# Reading an antibody interface on a cupin protein

The target is a cupin domain-containing protein from Thermoplasmata: MKKVSLAEFEASMPEGTKGVEFRPLLAQNVNPPNFYLRVFDISPGGFTPRHTHDWEHEIFVVKGTGKISLSDRYETISEGDAIYVEPNELHQFLNDGTTLMRMICVVPKQKST

The starting binder is an antibody Fv: VH: DVQLQESGPGLVKPSQSLSLTCTVTGYSITSGHYWNWIRQFPGNKLEWMGYINFIGFTFYNPSLKSRISITRDTSKNQFFLQLNSVTTEDTATYYCAIIGKRLNYWGQGTLVTVSA VL: DIVLTQSPTIMSVSPGEKVTLTCSASSSISSSNLYWYQQKPGSSPKVWIYSGSNLASGVPARFSGSGSGTSYSLTISSMEAEDAASYFCLQIHNNHDTFGGGTKLELK

Predicted complex (target, then binder):
């Protein structure tokens, strides 16, 4: 068993973001066989990159409220919502509120070498 | 049926600011989409300039540094381009558009000439 | 940032010939992020191929798109006069949308 604490993990700010703190809590540091678990903190006015990729996201909103923008629509997301982003679906997460939005994001392990 | 139309001065002097308006009909700019400015230079090269999205967030091409500004007036269903400190190299046809869709959402384009 | 390179800048082909237009990316991209636009003189660009290989509405079946990684192609199986136009590739990624330099396709 391996435990990683959010508060002790140093965040990074990925390219193409604004106001995002990214913490890959269960990723290369524990080398899991199938999935990475990552946490995004998105400050008010902040956003993730607007992009597509050939893998899915499974997302749970831990706290706060914001939006997910898709190719042809958007939806409000808030605490307690689970969100599935399809492979190759154009998406961006946006915090248009006044408080921090925290999301857990699970993705498949990437074969990047 | 979404329609986009550019308007503004066709001639701008060097060192001044270029200001354009995109008027959108048939869809509210606050209901969805990312609303882009794109320009096409003499010789046909296209350059994405930036967007303002349905909630008013902006993102700009880094090559335009801090001389670009995109704003909107939601009561008129319009969004705007301002490009400061222009040179003759900014002479282009300017389009407002929604890109990355399976359907076409481009204005007709407006030529802006930067000349003394 | 990702640079998209299209070569040649001008291509002349005879009616009925197979045409292959190329778009090379400076680093690997997902094919779902790649689009092709057709532009005729006096008109704005029109989406021709979206999300890699999907033909836009009204695009003739003689057109196809393919590619992965850094190398992408638009193919016309048999050149027709109405296909003479400029063709641009576009990628949408990380809020840094990039057009290729374009290829002008001419009827010989």

Residues marked HC (heavy chain) or LC (light chain) belong to the binder, numbered sequentially along each chain; unmarked residues belong to the target. The site spans strand residues Ser69, Tyr74, Gln92 and Leu94 and the loops carrying Phe47, Arg50, Thr52, Asp72 and Asn88.

All structures and binding effects here are model predictions, not experimental findings. Each mutant is made from, and compared with, the best design so far, called the parent sequence.

## Around Arg50 and Gln92

What does HC Y34H do? The mutant ranks far lower. HC Tyr34 lies against Arg50, Ser69 and Gln92 and hydrogen-bonds to the last two, while the histidine mutant has no reliable docking. The shorter ring probably cannot reach as far as tyrosine's hydroxyl.

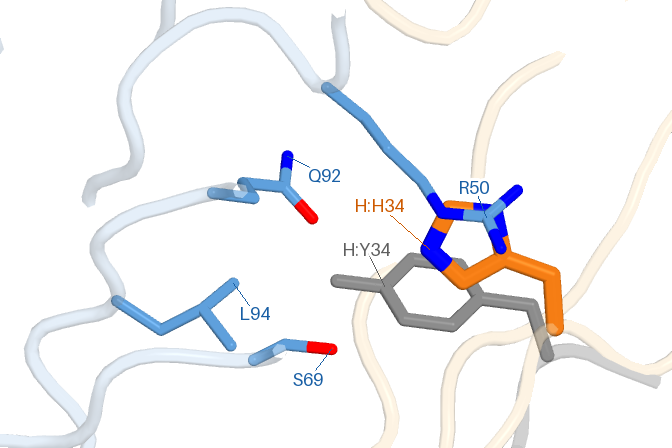
HC Y34H overlaid on the parent's pose near Arg50, Ser69 and Gln92, with the old side chain gray, the new orange and the target blue. Only one of the repeated predictions is pictured each time, with dashes for its possible hydrogen bonds; the text follows the consensus of the predictions, so the two can differ.

How does LC I92W fare? It too ranks far lower. LC Ile92 only grazes Arg50 and Leu90, and with tryptophan the model cannot place the binder convincingly. The large ring may not fit.

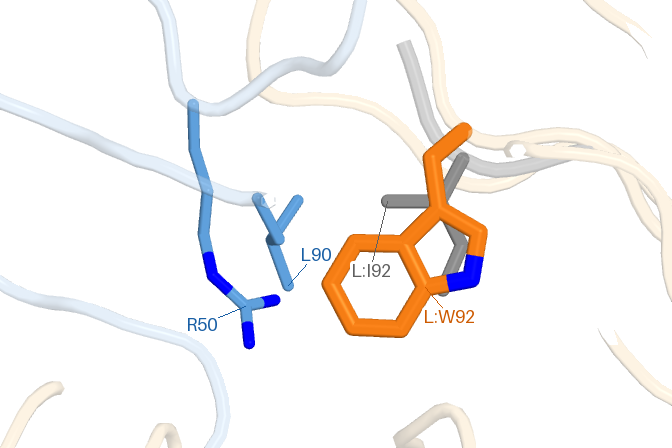
LC I92W overlaid on the parent's pose, beside Arg50 and Leu90.

## CDR-H1 and its neighbors

What follows from HC S31G/H33G with LC N33V? This mutant is expected to be a much stronger binder and becomes the parent sequence. Both glycines, like their predecessors, hardly meet the target. LC Val33 rests against Thr52 without asparagine's hydrogen bonds, while HC Phe54 gains contact with Lys67. The glycines may let the loop settle better, but no swap is isolated.

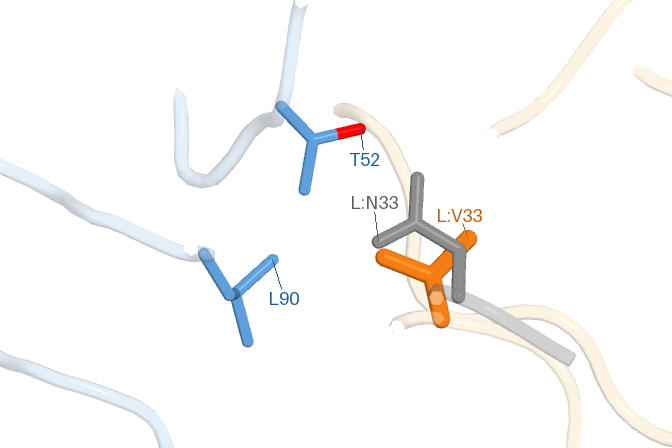
LC N33V near Thr52 and Leu90, with the old binder overlaid on the new pose.

And HC G33S/F54L with LC S30N? The ranking falls steeply. HC Ser33 adds hydrogen bonds to the Leu70 and Arg73 backbone, and LC Asn30 keeps the bond to Asn88. But where HC Phe54 covers Lys67, Ser69, Tyr74 and Leu94, leucine reaches only Tyr74. HC Lys101 also loses its backbone bonds to Ser71 and Asp72. These losses plausibly outweigh the gains.

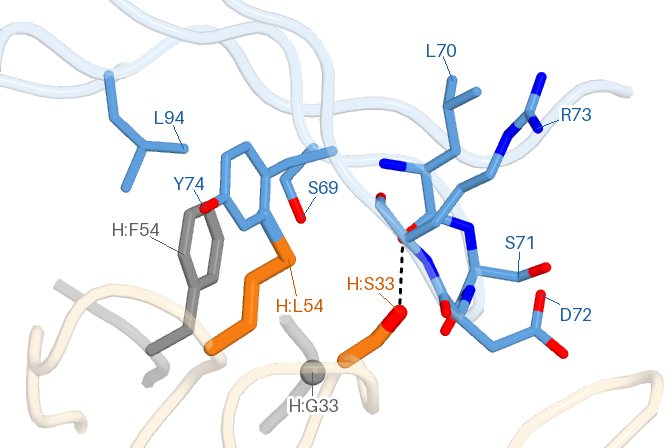
HC G33S/F54L beside Ser69, Leu70, Arg73, Tyr74 and Leu94.

Where does HC G32S/Y51V land? It ranks higher, and both swaps carry forward. Glycine scarcely reaches the target, whereas HC Ser32 hydrogen-bonds to the backbone of Asp72 and Arg73. HC Val51 gives up tyrosine's contact with Arg50, and HC Arg102 loses a salt bridge to Asp72. Serine's small hydroxyl is a plausible source of the gain, though valine may contribute.

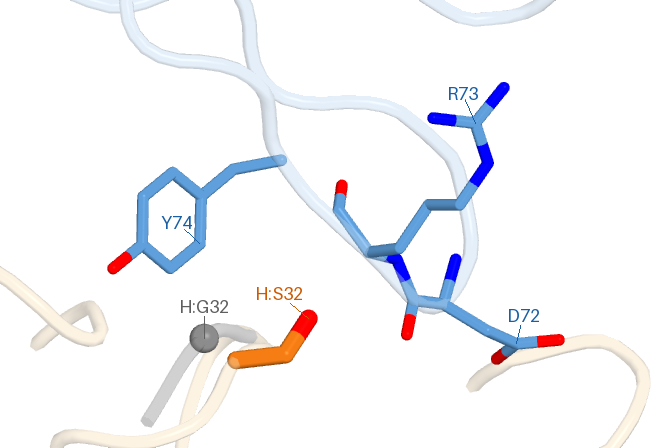
HC G32S beside Asp72, Arg73 and Tyr74.

## The Phe47 and Leu94 surface

What comes of HC Y27F/F57I/F59L? The mutant ranks about level, so the parent sequence stays. HC Phe27 drops a faint contact with Asp72. HC Ile57 holds Phe47 and Leu94 but loses Gly45 and Asp96, while HC Leu59 keeps Phe47 and adds Arg50. This greasy surface seems to accept aliphatic side chains as well as rings.

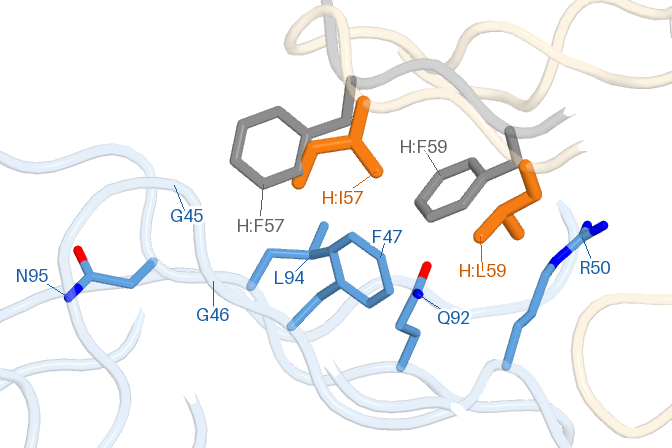
HC F57I/F59L near Gly45, Phe47, Arg50 and Leu94.

What about HC Y34I/F57Q? A much weaker binder is expected, and no dependable complex emerges. Isoleucine cannot make HC Tyr34's bonds to Ser69 and Gln92, and glutamine puts a polar amide where HC Phe57 covers Phe47 and Leu94. Either could be responsible.

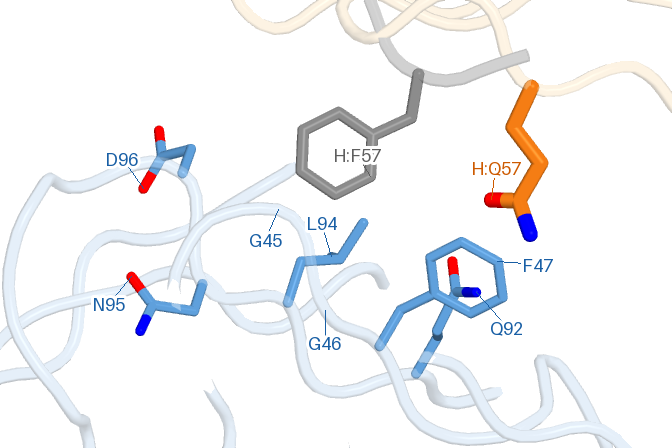
HC F57Q near Gly45, Phe47, Leu94 and Asp96.

## The surroundings of Arg50

How does LC I92W behave in the current parent sequence? Again it ranks far lower. This time tryptophan does lie against Arg50 and Leu90, which isoleucine only brushes, but HC Ser32 loses its bond to Arg73 and LC Ser32 its packing with Asn88. The extra bulk may push other contacts apart.

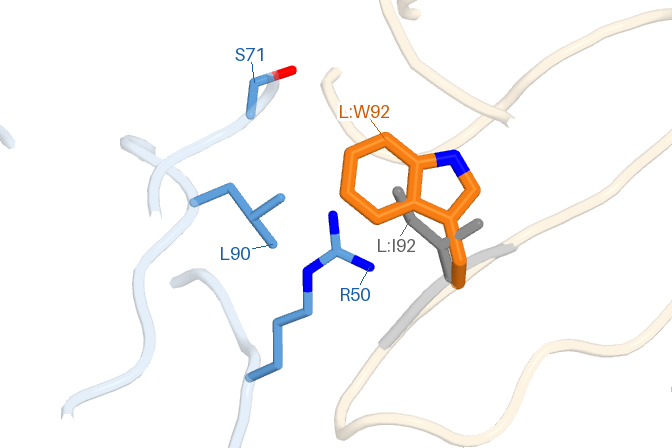
LC I92W beside Arg50, Ser71 and Leu90.

What is the effect of HC Y34Q/F54L with LC S30T? The mutant is expected to bind much more weakly. HC Gln34 keeps contact with Arg50 but bonds to Tyr74 instead of Ser69 and Gln92. HC Leu54 again touches only Tyr74, and LC Thr30 trades a bond to Asn88 for one to Thr52. Losing both rings probably matters, though the swaps cannot be separated.

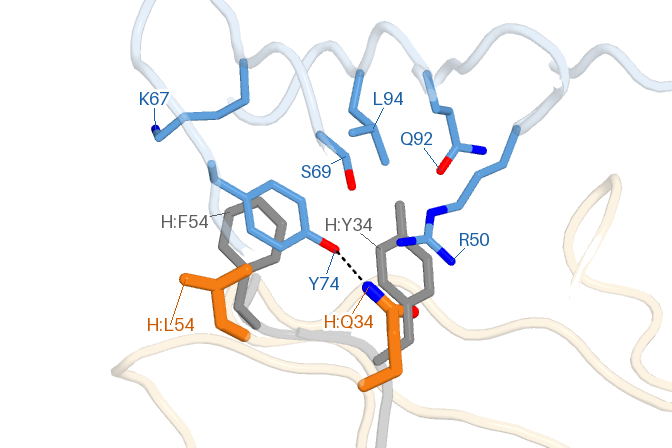
HC Y34Q/F54L among Arg50, Ser69, Tyr74, Gln92 and Leu94.

What does LC D97E change? It is expected to give a stronger binder and joins the parent sequence. Aspartate has no lasting target contact, whereas LC Glu97 forms a salt bridge with Arg50. One extra methylene apparently brings the same charge within reach. LC Ile92 also settles against Arg50.

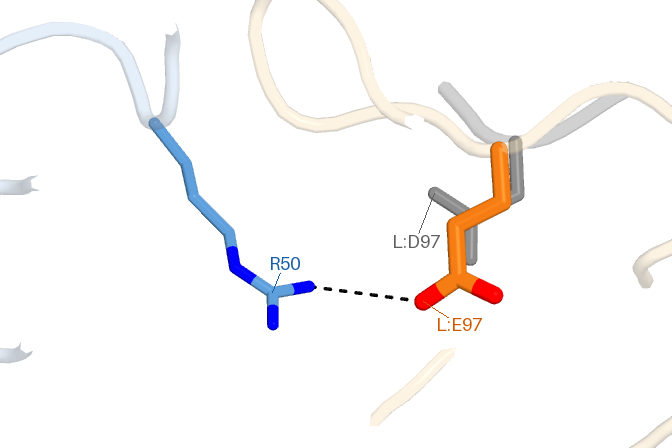
LC D97E beside Arg50.

How does HC F59P with LC N95D compare? It ranks lower. Proline loses HC Phe59's contact with Phe47. LC Asp95 keeps asparagine's bonds to the Arg50 backbone but loses those to Gln92 and the Gly16 backbone, perhaps because a carboxylate cannot donate hydrogen bonds. Either loss could explain the drop.

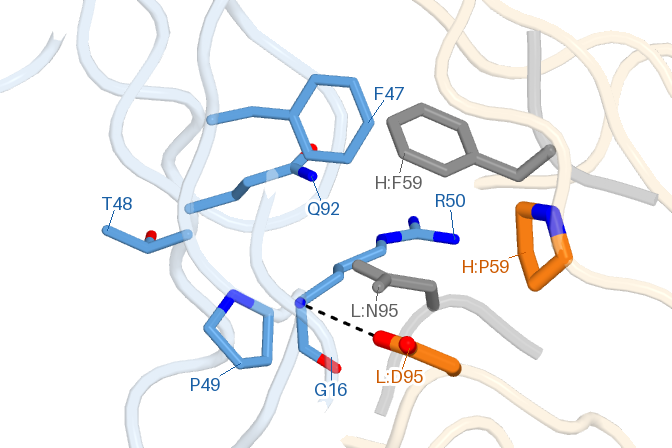
HC F59P and LC N95D near Gly16, Phe47, Arg50 and Gln92.

## Backbone contacts in CDR-H3 and CDR-L3

What happens with HC R102Y? The ranking is essentially unchanged, and arginine stays. Both residues lie against Asp72 and bond to it through their own backbone, which suggests that positive charge is dispensable here.

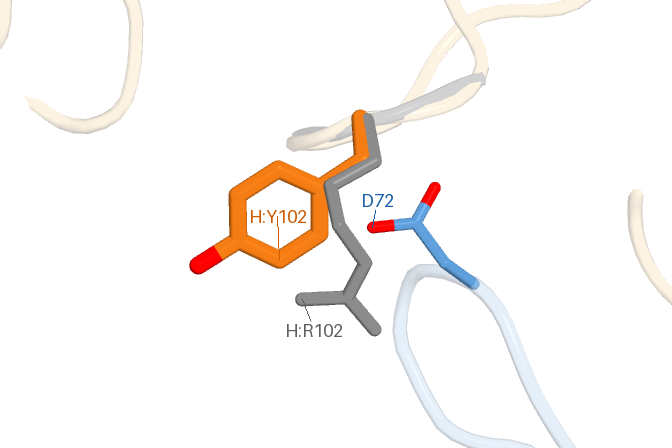
HC R102Y beside Asp72.

And with LC N94S? A weaker binder is expected. Serine preserves asparagine's backbone-to-backbone bond with Arg50, so the direct contact does not explain the result. LC Ser32, LC Val33 and LC Ile92 lose packing with Asn88, Leu90 and Arg50, respectively, hinting that asparagine helps position the light-chain loops.

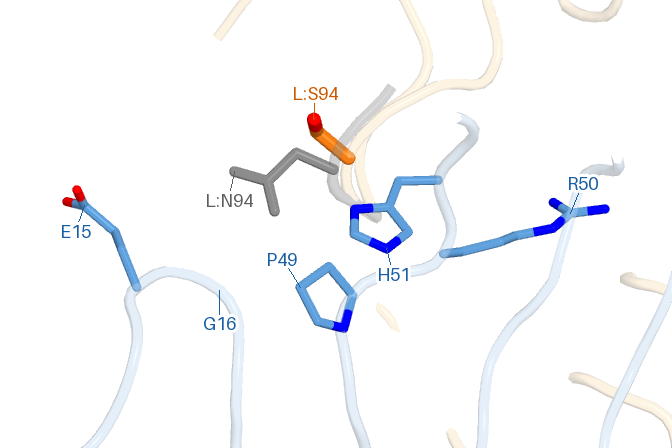
LC N94S near Gly16, Pro49, Arg50 and His51.

## Across both chains

Where does HC Y34H/F57S rank? Far below the parent sequence. HC His34 touches Arg50 but lacks tyrosine's bonds to Ser69 and Gln92. HC Ser57 retains only Phe47 from phenylalanine's broad footprint. Histidine alone was already very costly, so serine's share is uncertain.

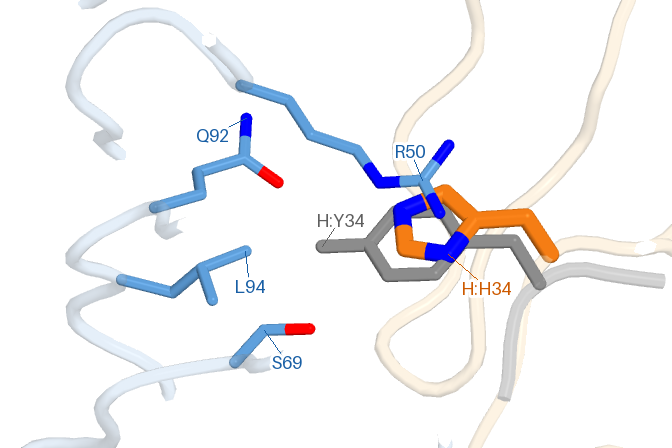
HC Y34H near Arg50, Ser69, Gln92 and Leu94.

What results from HC R102F with LC N95M? The mutant is expected to be a far weaker binder. HC Phe102 keeps arginine's contacts with Asp72 and adds Arg73. LC Met95 lies along Phe47, Pro49 and Arg50 and keeps its backbone bond to Arg50, but loses asparagine's other hydrogen bonds, including those to Gly16 and Gln92. Since tyrosine is tolerated at HC 102, methionine is the likelier cause.

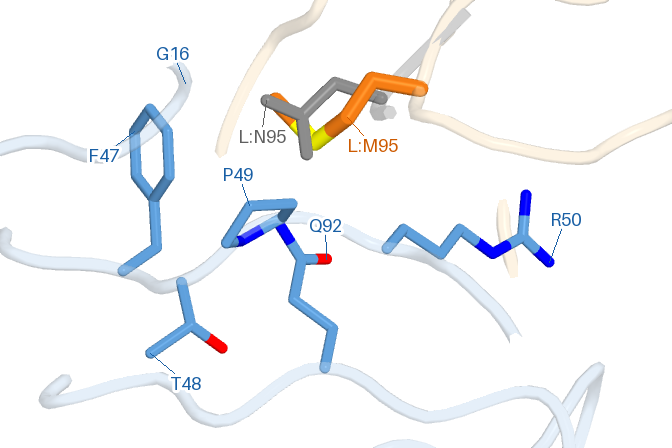
LC N95M near Gly16, Phe47, Pro49, Arg50 and Gln92.

How does HC S32G/Y34D with LC H93Y fare? It ranks much lower, with no trustworthy binding arrangement. Glycine removes the hydroxyl facing Asp72 and Arg73, and aspartate is probably too short to replace HC Tyr34. LC Tyr93 enlarges a residue that only skims Arg50. Individual effects remain unresolved.

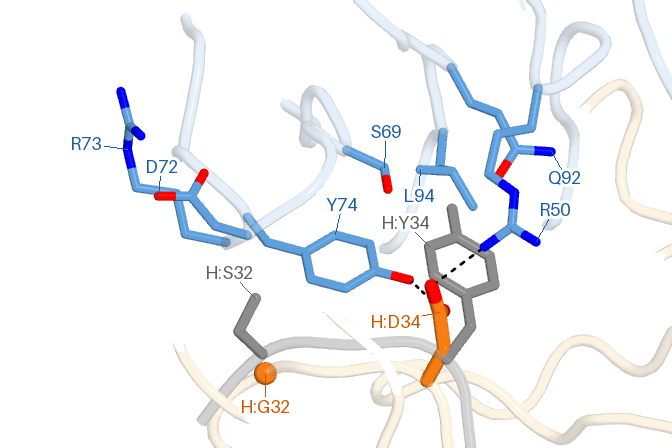
HC S32G/Y34D near Arg50, Ser69, Asp72, Arg73 and Gln92.

## The whole interface

The best design carries HC S31G/G32S/H33G/Y51V and LC N33V/D97E, and is expected to be a much stronger binder than the start: VH: DVQLQESGPGLVKPSQSLSLTCTVTGYSITGSGYWNWIRQFPGNKLEWMGVINFIGFTFYNPSLKSRISITRDTSKNQFFLQLNSVTTEDTATYYCAIIGKRLNYWGQGTLVTVSA VL: DIVLTQSPTIMSVSPGEKVTLTCSASSSISSSVLYWYQQKPGSSPKVWIYSGSNLASGVPARFSGSGSGTSYSLTISSMEAEDAASYFCLQIHNNHETFGGGTKLELK

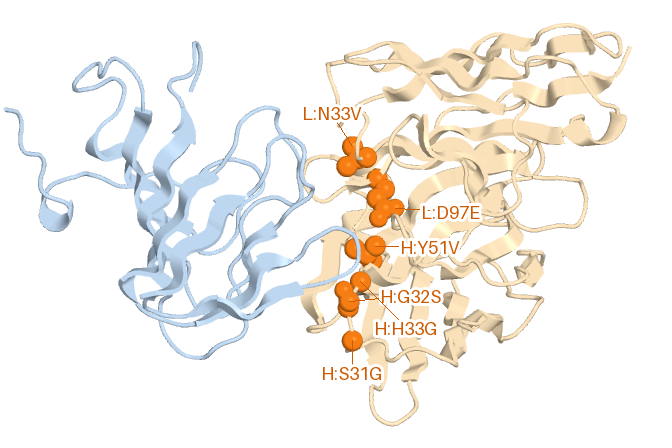
The final complex, target pale blue and binder pale orange, with side chains that differ from the start as orange spheres.

The predictions favor tyrosine at HC 34, bonding to Ser69 and Gln92, and a broad ring at HC 54 over Lys67, Tyr74 and Leu94. HC 57 and 59 suit sizeable hydrophobic side chains against Phe47. Around Asp72, the favored arrangement is serine at HC 32 between glycines, with backbone bonds from HC 101 to 103. Around Arg50, it is glutamate at LC 97 and asparagines at LC 94 and 95, with LC Val33 against nearby Leu90.

The predictions argue most clearly against replacing HC Tyr34, putting tryptophan at LC 92 or shortening LC Asn94 to serine. Leucine at HC 54, polar residues at HC 57, proline at HC 59 and aspartate or methionine at LC 95 also look unfavorable, though each appears only alongside other swaps.